# Designing a minibinder for a class E sortase

The target is a class E sortase from Actinomycetota.

Target sequence: MRARAEAGEPLGRVRMPTIGVSTVFVEGTDTDSLRSGPGHYPGTPLPGARGTVAIAGHRTTYGAPFRKLDRLRRGHRVQVETSYGRFTYTVERIQIVAPTALWVTRRVGHDRLVLTACHPLYSAAQRIVVFARLTGSKPR

Starting binder sequence: NLTEAERAFIYTGQEEGLIERLDHLIKKMKKVDKKEVKKYVKELKKEGMKDIMLKVVNDMLKEAKDKKAREFLEEVLKEVKK

A model of the two together, with the target as the first chain:
């Protein structure tokens, strides 16, 4: 993986065919970055790397890229394409958690992608989190 | 102390949730009601959200073009600063 990306820098495209998402995602989860699309959590590995990769997205504003995140189910695919490869993650579970559930970003015994958004709609009371295991990797 | 990713999880959710809630309120109102703004801001101050509200409202004002949206956000800003 290359040196750390700058906030707002386009990193690639995320696709979730089941819920009709295909959009550019960027580095960073600050307000300006997330206005542009889903944002990669600073301090987590880049997609395809070992560990827990995390990406946040809006549910009701700025194009609402994660509006339908609650429609994902075990077995659905999350496809991430970058300049350095294509990676497929397979959803294992979706969970509603407290805003303080910091464990969602921690390393576990496998490589995974975590998608996060606010829950319920129009609220920051909870978070919806999708956990997806790396199941396909085609590096460049 | 919290890792960078843990901080991002907390702060991103707080800021994003507030943005989505404020946007929802703007879209519900036919026109800006100063009494409702005052009540809403008072409630959020009790939740300890003054600093986050200041940041979020200023960020939203940088990009807001709609007259009602700007009026609402400016009124929120006034109330937060009191």
């Amino acid at each position: 993986m290359r040196a750390r990306a700058e906030a707002g820098e386009p990193l690639g495209r995320v696709r979730m065919p089941t819920i009709g998402v295909s959009t550019v995602f960027v580095e960073g989860t600050d307000t300006d970055s997330l206005r542009s699309g889903p944002g990669h959590y600073p301090g987590t590995p880049l997609p395809g790397a070992r560990g827990t990769v995390a990406i946040a997205g809006h549910r009701t504003t700025y194009g609402a890229p994660f509006r339908k995140l609650d429609r994902l189910r075990r077995g659905h695919r999350v496809q991430v394409e970058t300049s350095y490869g294509r990676f497929t993650y397979t959803v294992e579970r979706i969970q509603i958690v407290a805003p303080t559930a910091l464990w969602v970003t921690r390393r576990v015994g496998h490589d995974r992608l975590v998608l996060t958004a606010c829950h319920p709609l129009y609220s920051a009371a909870q978070r919806i989190v999708v956990f997806a295991r790396l199941t396909g990797s085609k590096p460049r | 102390n919290l890792t960078e990713a843990e901080r991002a999880f907390i702060y991103t959710g707080q800021e994003e949730g507030l943005i989505e809630r404020l946007d929802h309120l703007i879209k519900k109102m036919k026109k800006v009601d100063k009494k409702e703004v005052k009540k809403y801001v008072k409630e959020l101050k009790k939740e300890g959200m003054k600093d986050i509200m200041l940041k979020v409202v200023n960020d939203m004002l940088k990009e807001a073009k709609d007259k009602k949206a700007r009026e609402f956000l400016e009124e929120v800003l006034k109330e937060v600063k009191k």

All the structures and outcomes here are model predictions, and none has been tested in an experiment.

## 1. Candidate G13→L

What happens when G13, in the binder's first helix, becomes leucine?

The mutation is predicted to be tolerated, with no clear gain. Glycine only grazes the target's C118, A124 and R127, whereas leucine rests against R127. There seems to be room for a side chain but little reward for this one, so the starting design remains the running best.

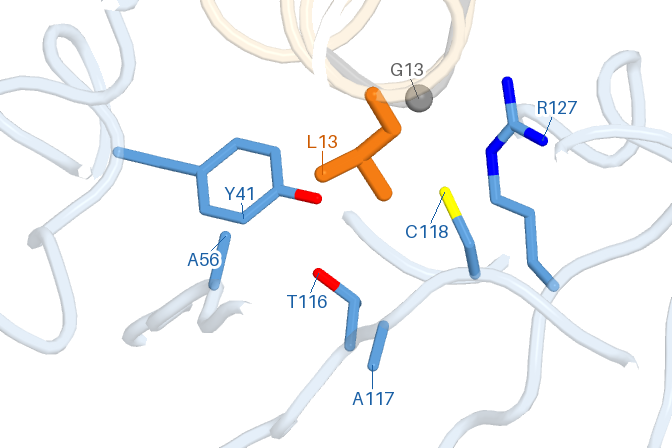
G13→L near the target's Y41, C118 and R127, with the old side chain in gray, the new one in orange and target residues in blue. Each close-up shows one of several predicted models, with close polar atoms joined by dashes; the text follows the consensus of the predictions, so the two can differ.

## 2. Candidate E6→A

How does the binder fare with alanine replacing E6 in the first helix?

It is predicted to bind more weakly, and E6 stays. Both glutamate and alanine touch the target's L102, so the contacts do not explain the loss. The glutamate's negative charge may matter, since the target's R106 is nearby.

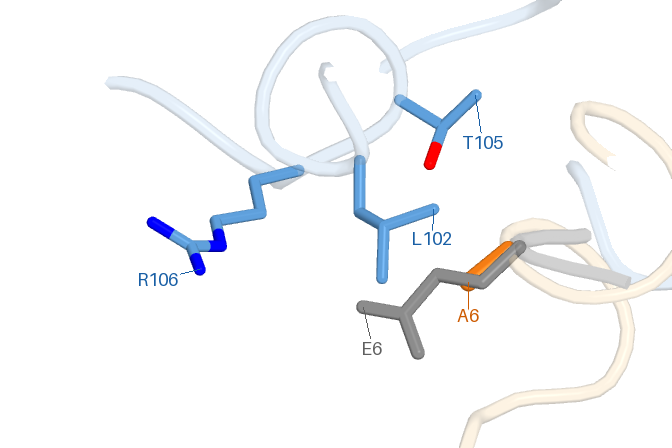
E6→A with the target's L102, T105 and R106.

## 3. Candidate E6→L

What does leucine do at the same position?

This mutation is predicted to be severely damaging and is dropped. Pairing a leucine with the target's L102 is chemically plausible, yet the model cannot place this binder with confidence. Hydrophobic bulk appears to be no substitute for glutamate here.

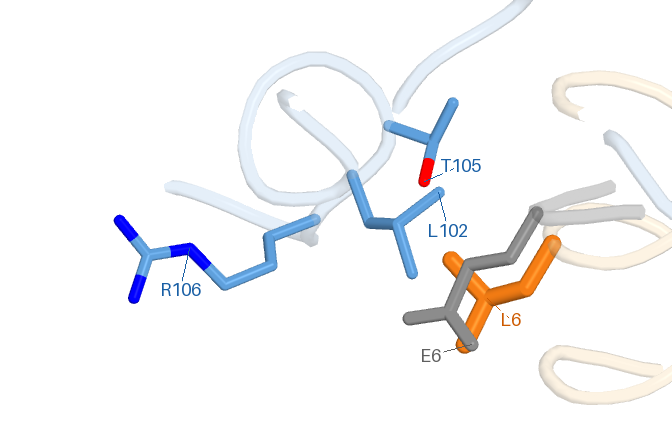
E6→L beside the target's L102, T105 and R106.

## 4. Candidate E6→T

And if the binder's E6 becomes threonine?

The candidate comes out far behind in the prediction, so E6 is kept. No reliable binding arrangement emerges to show what becomes of the contact with the target's L102. Threonine is polar but lacks glutamate's charge and reach, and its branching near the backbone suits helices poorly; any of these could contribute.

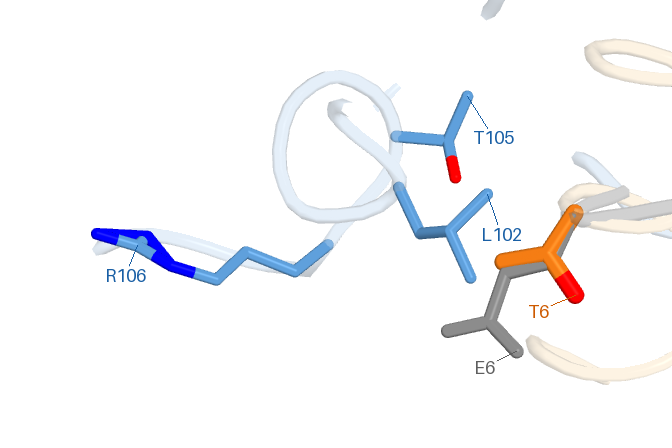
E6→T near the target's L102, T105 and R106.

## 5. Candidate E4→W, E6→I, A8→L, I10→V

What follows from these four mutations along the first helix?

Together they are predicted to weaken binding greatly, and none is kept. In the running best, E4 forms a salt bridge with the target's R4, A8 meets the target's Y41, and E6 and I10 lie against its L102. The candidate has no dependable docked structure. Replacing E6 is a suspect, but the damage cannot be assigned to one mutation.

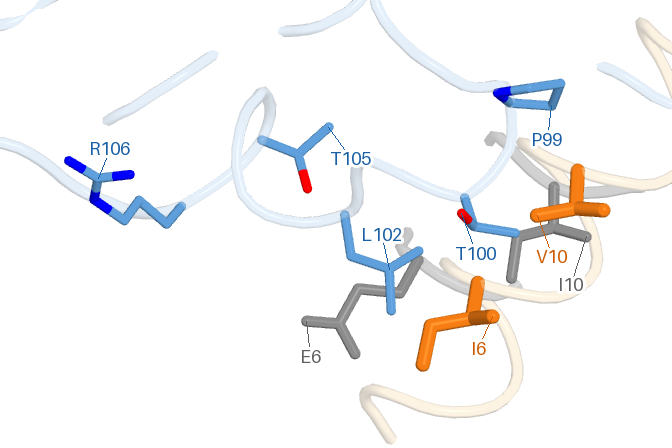
I10→V and E6→I with the target's P99, T100, L102 and R106.

## 6. Candidate E15→Q

What is the effect of turning the first helix's E15 into glutamine?

The binder is predicted to bind more tightly and becomes the running best. Glutamate hydrogen-bonds to the target's T31, while glutamine packs against it. The target's D30 and D32 flank that threonine, so a neutral side chain of the same size may relieve repulsion. Farther away, the binder's A5 shifts from the target's T105 to G43, and A8 gains contact with the target's P42.

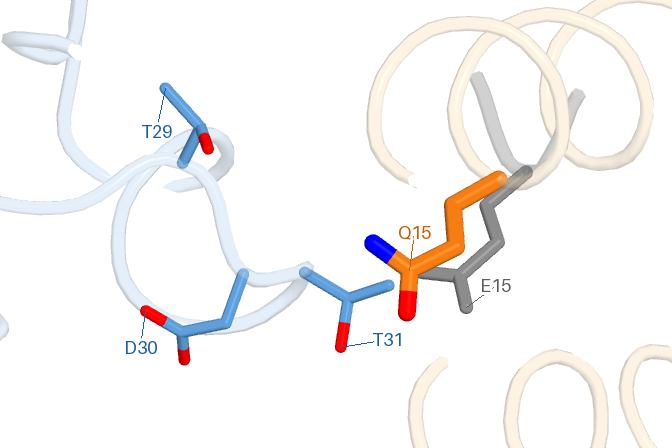
E15→Q beside the target's T29, D30 and T31.

## 7. Candidate E6→A, I10→G, I19→V, E63→M

How do three mutations in the first helix combine with one in the third?

The candidate is far inferior by the score and is discarded. In the running best, E6 now forms a salt bridge with the target's R106, while I10, I19 and E63 meet the target's L102, Y62 and R35, respectively. Where the mutant would sit is uncertain. E6→A is unfavorable alone and glycine tends to destabilize helices, but their shares of the loss are unknown.

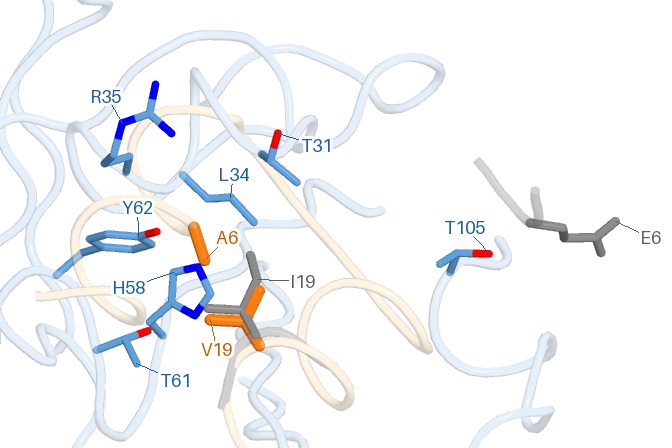
I19→V and E6→A, overlaid on the earlier design's pose, with the target's T31, H58, Y62 and T105.

## 8. Candidate Q15→R

What if the binder carries arginine at position 15?

This is predicted to weaken binding, so Q15 stays. Glutamine sits against the target's T31, but arginine merely brushes T29, D30 and T31. The binder's A5 and A8 also lose the target's G43 and P42. A positive charge near acidic residues evidently is not enough; the side chain probably has to fit as well.

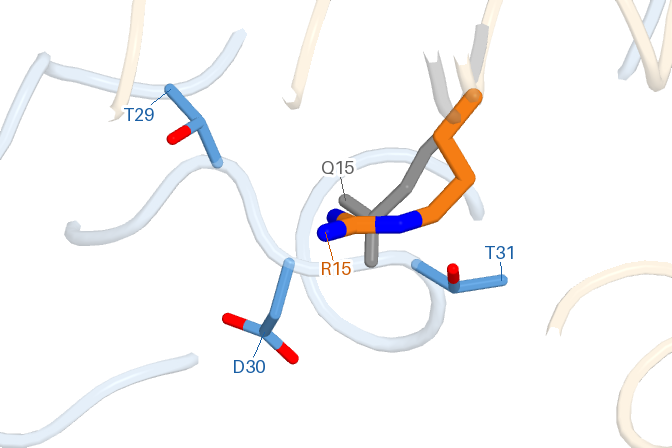
Q15→R near the target's T29, D30 and T31.

## 9. Candidate A5→M

What comes of methionine in place of A5, early in the first helix?

Binding is predicted to be much weaker, and A5 remains. Alanine touches the target's G43, and methionine extends this to T44 and T105. However, the binder loses E6's salt bridge to the target's R106 and A8's contact with Y41. The long side chain may push the helix out of position, outweighing what it adds.

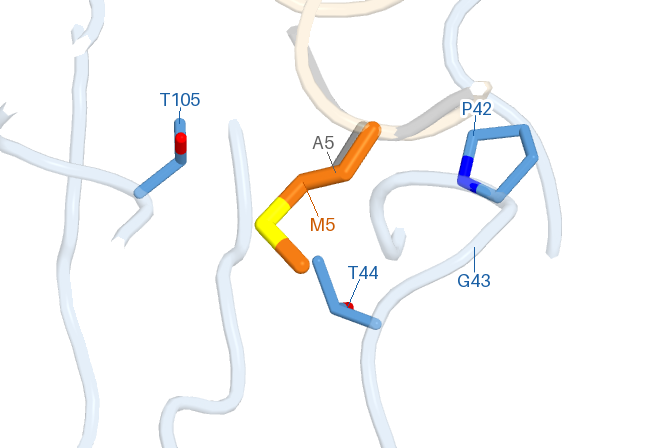
A5→M with the target's P42, G43, T44 and T105.

## 10. Candidate E4→M, F9→Q, I19→Q, D59→Y

How does the binder respond to this set, spread over its first and third helices?

It falls far behind in the prediction, leaving the running best unchanged. M4 cannot form E4's salt bridge with the target's R4. Q9 hydrogen-bonds to the target's Y41 and A101 but loses F9's packing against T116 and R127, and Q19 keeps only the target's Y62. Y59 gains a hydrogen bond to the target's D32. The new polar contacts may not repay the lost packing, though no mutation is isolated.

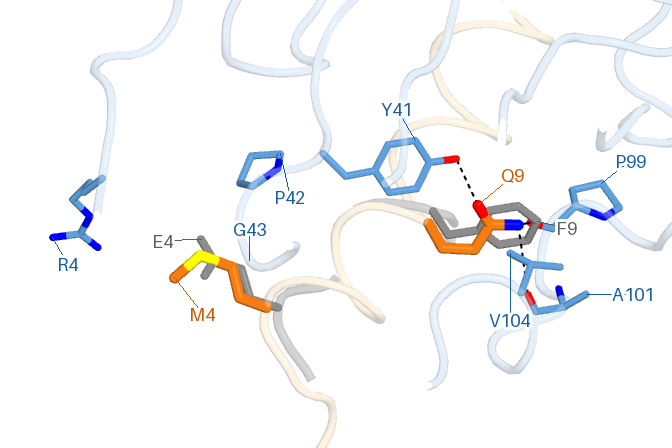
F9→Q and E4→M with the target's R4, Y41, A101 and V104.

## 11. Candidate E6→R

What does reversing the charge at binder position 6 do?

The reversal is predicted to be damaging and is not kept. Arginine still lies against the target's L102 but cannot form the salt bridge with R106. This fits a preference for glutamate, although charge alone does not explain why leucine and threonine fare worse than arginine.

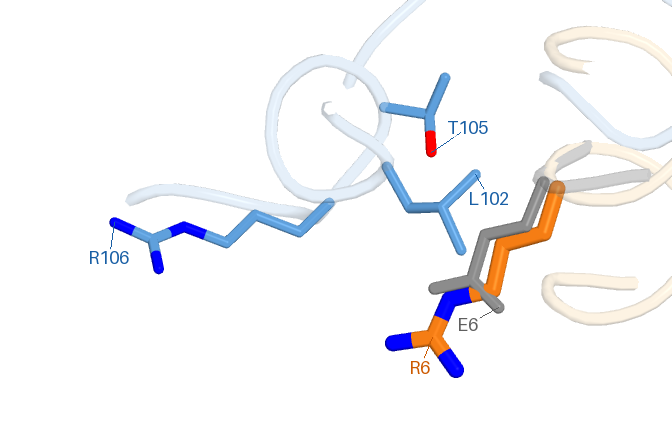
E6→R beside the target's L102, T105 and R106.

## 12. Candidate T12→Q

How does glutamine compare with T12, midway along the first helix?

It is predicted to weaken binding sharply, so T12 stays. Threonine hydrogen-bonds to the target's T29. Glutamine gives up that bond, reaches the target's L34 and A56, and bonds to R127 instead, while the binder's E16 loses contact with L34. A shorter side chain that bonds to T29 may suit this spot better.

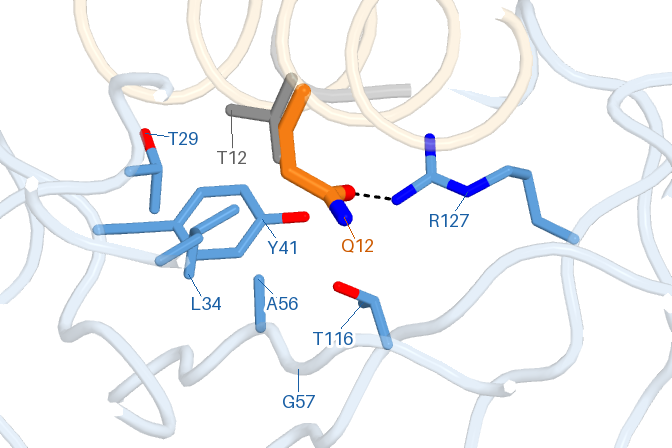
T12→Q with the target's T29, L34, A56 and R127.

## 13. Candidate F9→M

What happens when methionine replaces F9 in the first helix?

The candidate is inferior by the score, and F9 is retained. Phenylalanine nestles among the target's Y41, A101, V104, T116 and R127. Methionine keeps Y41 and V104 but trades the others for L102 and T105, and the binder's E6 loses its salt bridge. A flat, rigid ring probably fills this pocket better than a flexible chain.

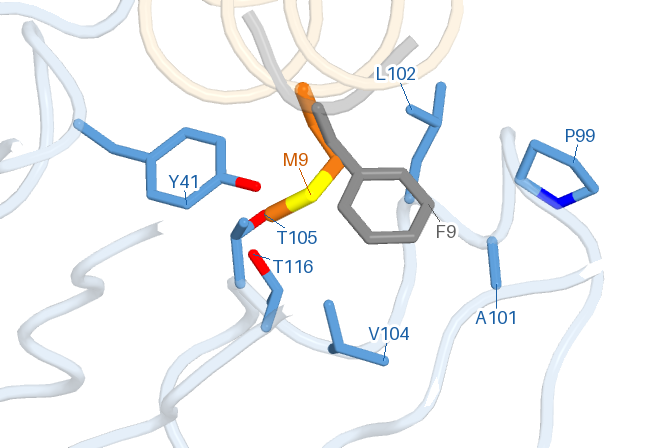
F9→M among the target's Y41, A101, L102, V104 and T116.

## 14. Candidate E16→M

What does methionine do in place of the first helix's E16?

It is predicted to strengthen binding, giving a new running best that also carries Q15. Glutamate packs against the target's L34 and H58, and methionine adds G57 and C118. This largely nonpolar site probably favors a side chain that fills it without burying a charge.

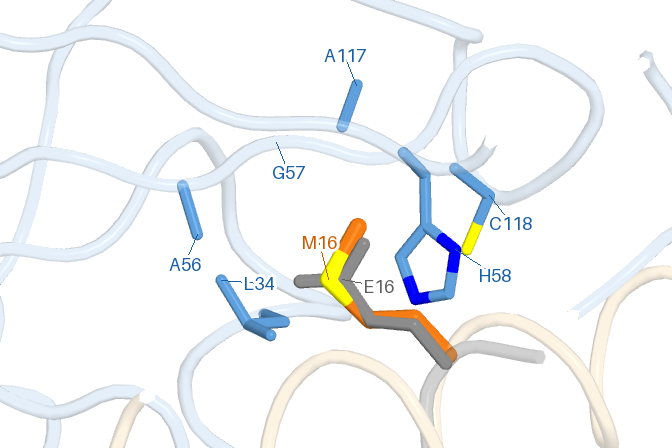
E16→M with the target's L34, G57, H58 and C118.

## 15. Candidate E4→F, F9→Y, E20→Q, E63→L

What is the combined effect of these mutations in the first and third helices?

They are predicted to be highly damaging, and all are dropped. In the running best, E4 lies against the target's P42 and G43, F9 fills its pocket, E20 hydrogen-bonds to the target's H58, R59 and T60, and E63 pairs with the target's R35. The model finds no convincing placement for the candidate, so the cause remains unresolved.

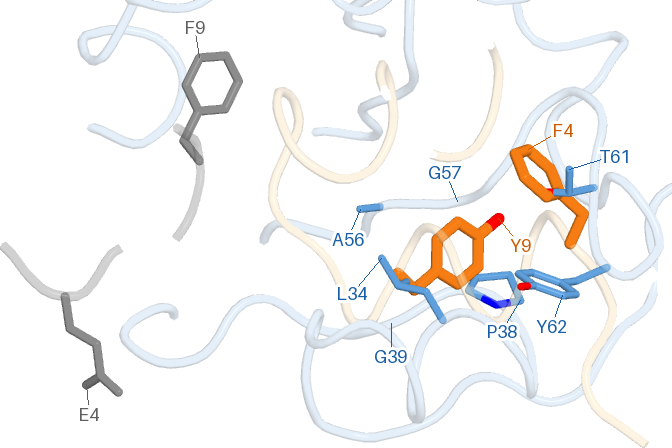
F9→Y and E4→F, overlaid on the earlier design's pose, with the target's L34, P38, A56 and Y62.

## 16. Candidate E63→F

How does phenylalanine fare at position 63, in the third helix?

Predicted binding is essentially unchanged, and the running best keeps E63. The salt bridge with the target's R35 gives way to ring packing against D32 and R35. The two kinds of contact appear to be worth about the same here.

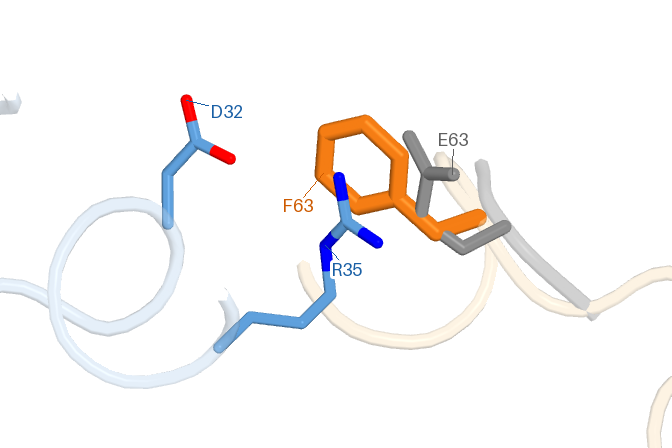
E63→F beside the target's D32 and R35.

## 17. Candidate I19→V

What results from shortening the first helix's I19 to valine?

The candidate comes out about level in the prediction and is not adopted. Valine keeps the target's H58 and Y62 but no longer reaches T31 or T61. The retained contacts may be the important ones, or new hydrogen bonds elsewhere may compensate.

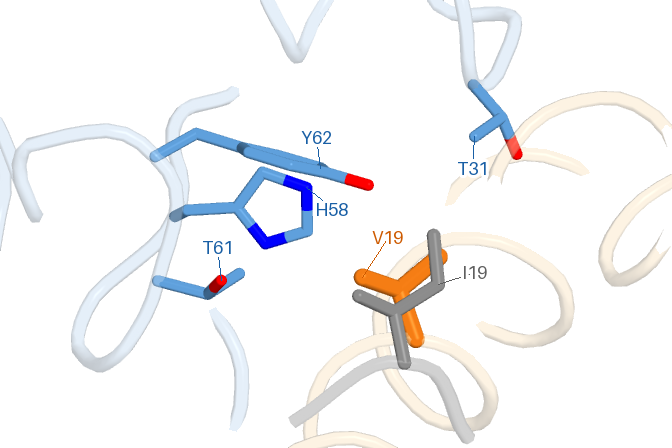
I19→V with the target's T31, H58, T61 and Y62.

## 18. Candidate A5→P, T12→D, R21→K, E63→F

What happens with these three first-helix mutations alongside phenylalanine at 63?

The combination is predicted to be advantageous and becomes the running best. P5 touches the target's G43, T44 and T105, as methionine does, but is compact and sits near the helix's start, where proline is often accommodated. D12 keeps the hydrogen bond to the target's T29. K21, like arginine, hardly meets the target's Y122, and F63 lies against its D32 and R35. E63→F alone makes little difference, and none of the others can be credited individually.

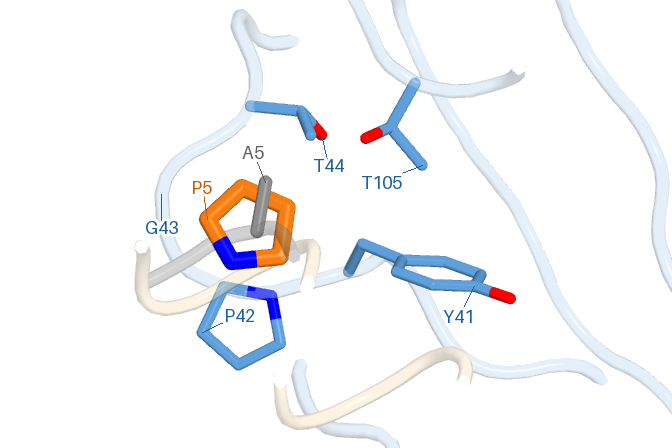
A5→P with the target's P42, G43, T44 and T105.

## What the predictions favor for this target

The overall best carries A5→P, T12→D, E15→Q, E16→M, R21→K and E63→F. It is predicted to bind much more tightly than the starting design, with a confidently modelled interface.

Final binder sequence: NLTEPERAFIYDGQQMGLIEKLDHLIKKMKKVDKKEVKKYVKELKKEGMKDIMLKVVNDMLKFAKDKKAREFLEEVLKEVKK

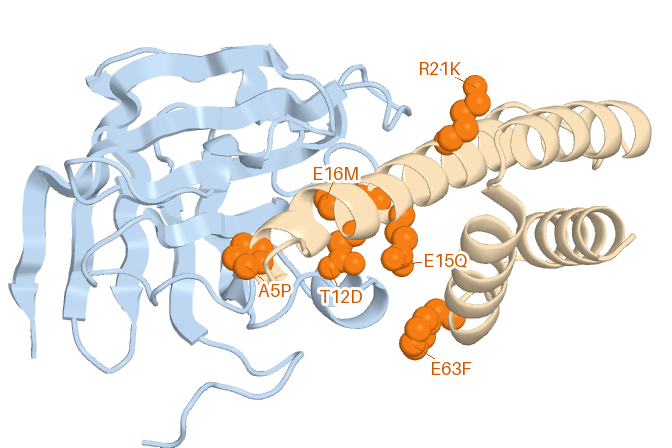
The final complex, with the target in pale blue, the binder in pale orange and the side chains that differ from the start as orange spheres.

The binder's first helix carries most of the interface. The predictions favor phenylalanine at 9, in the pocket by the target's Y41 and V104, and methionine at 16, against its L34 and H58. Position 19 accepts isoleucine or valine against the target's Y62.

Among polar residues, they favor glutamate at 6, near the target's R106, neutral glutamine at 15, beside its T31, and a short hydrogen-bonding side chain at 12, facing its T29. The binder's E4 and E20 also make polar contacts, though neither is mutated alone. Position 5 seems to need a compact residue, whereas 13 and 63 allow some freedom.

The predictions argue against replacing E6 or F9, placing arginine at 15, or putting long side chains at 5 or 12, even when those add contacts with the target.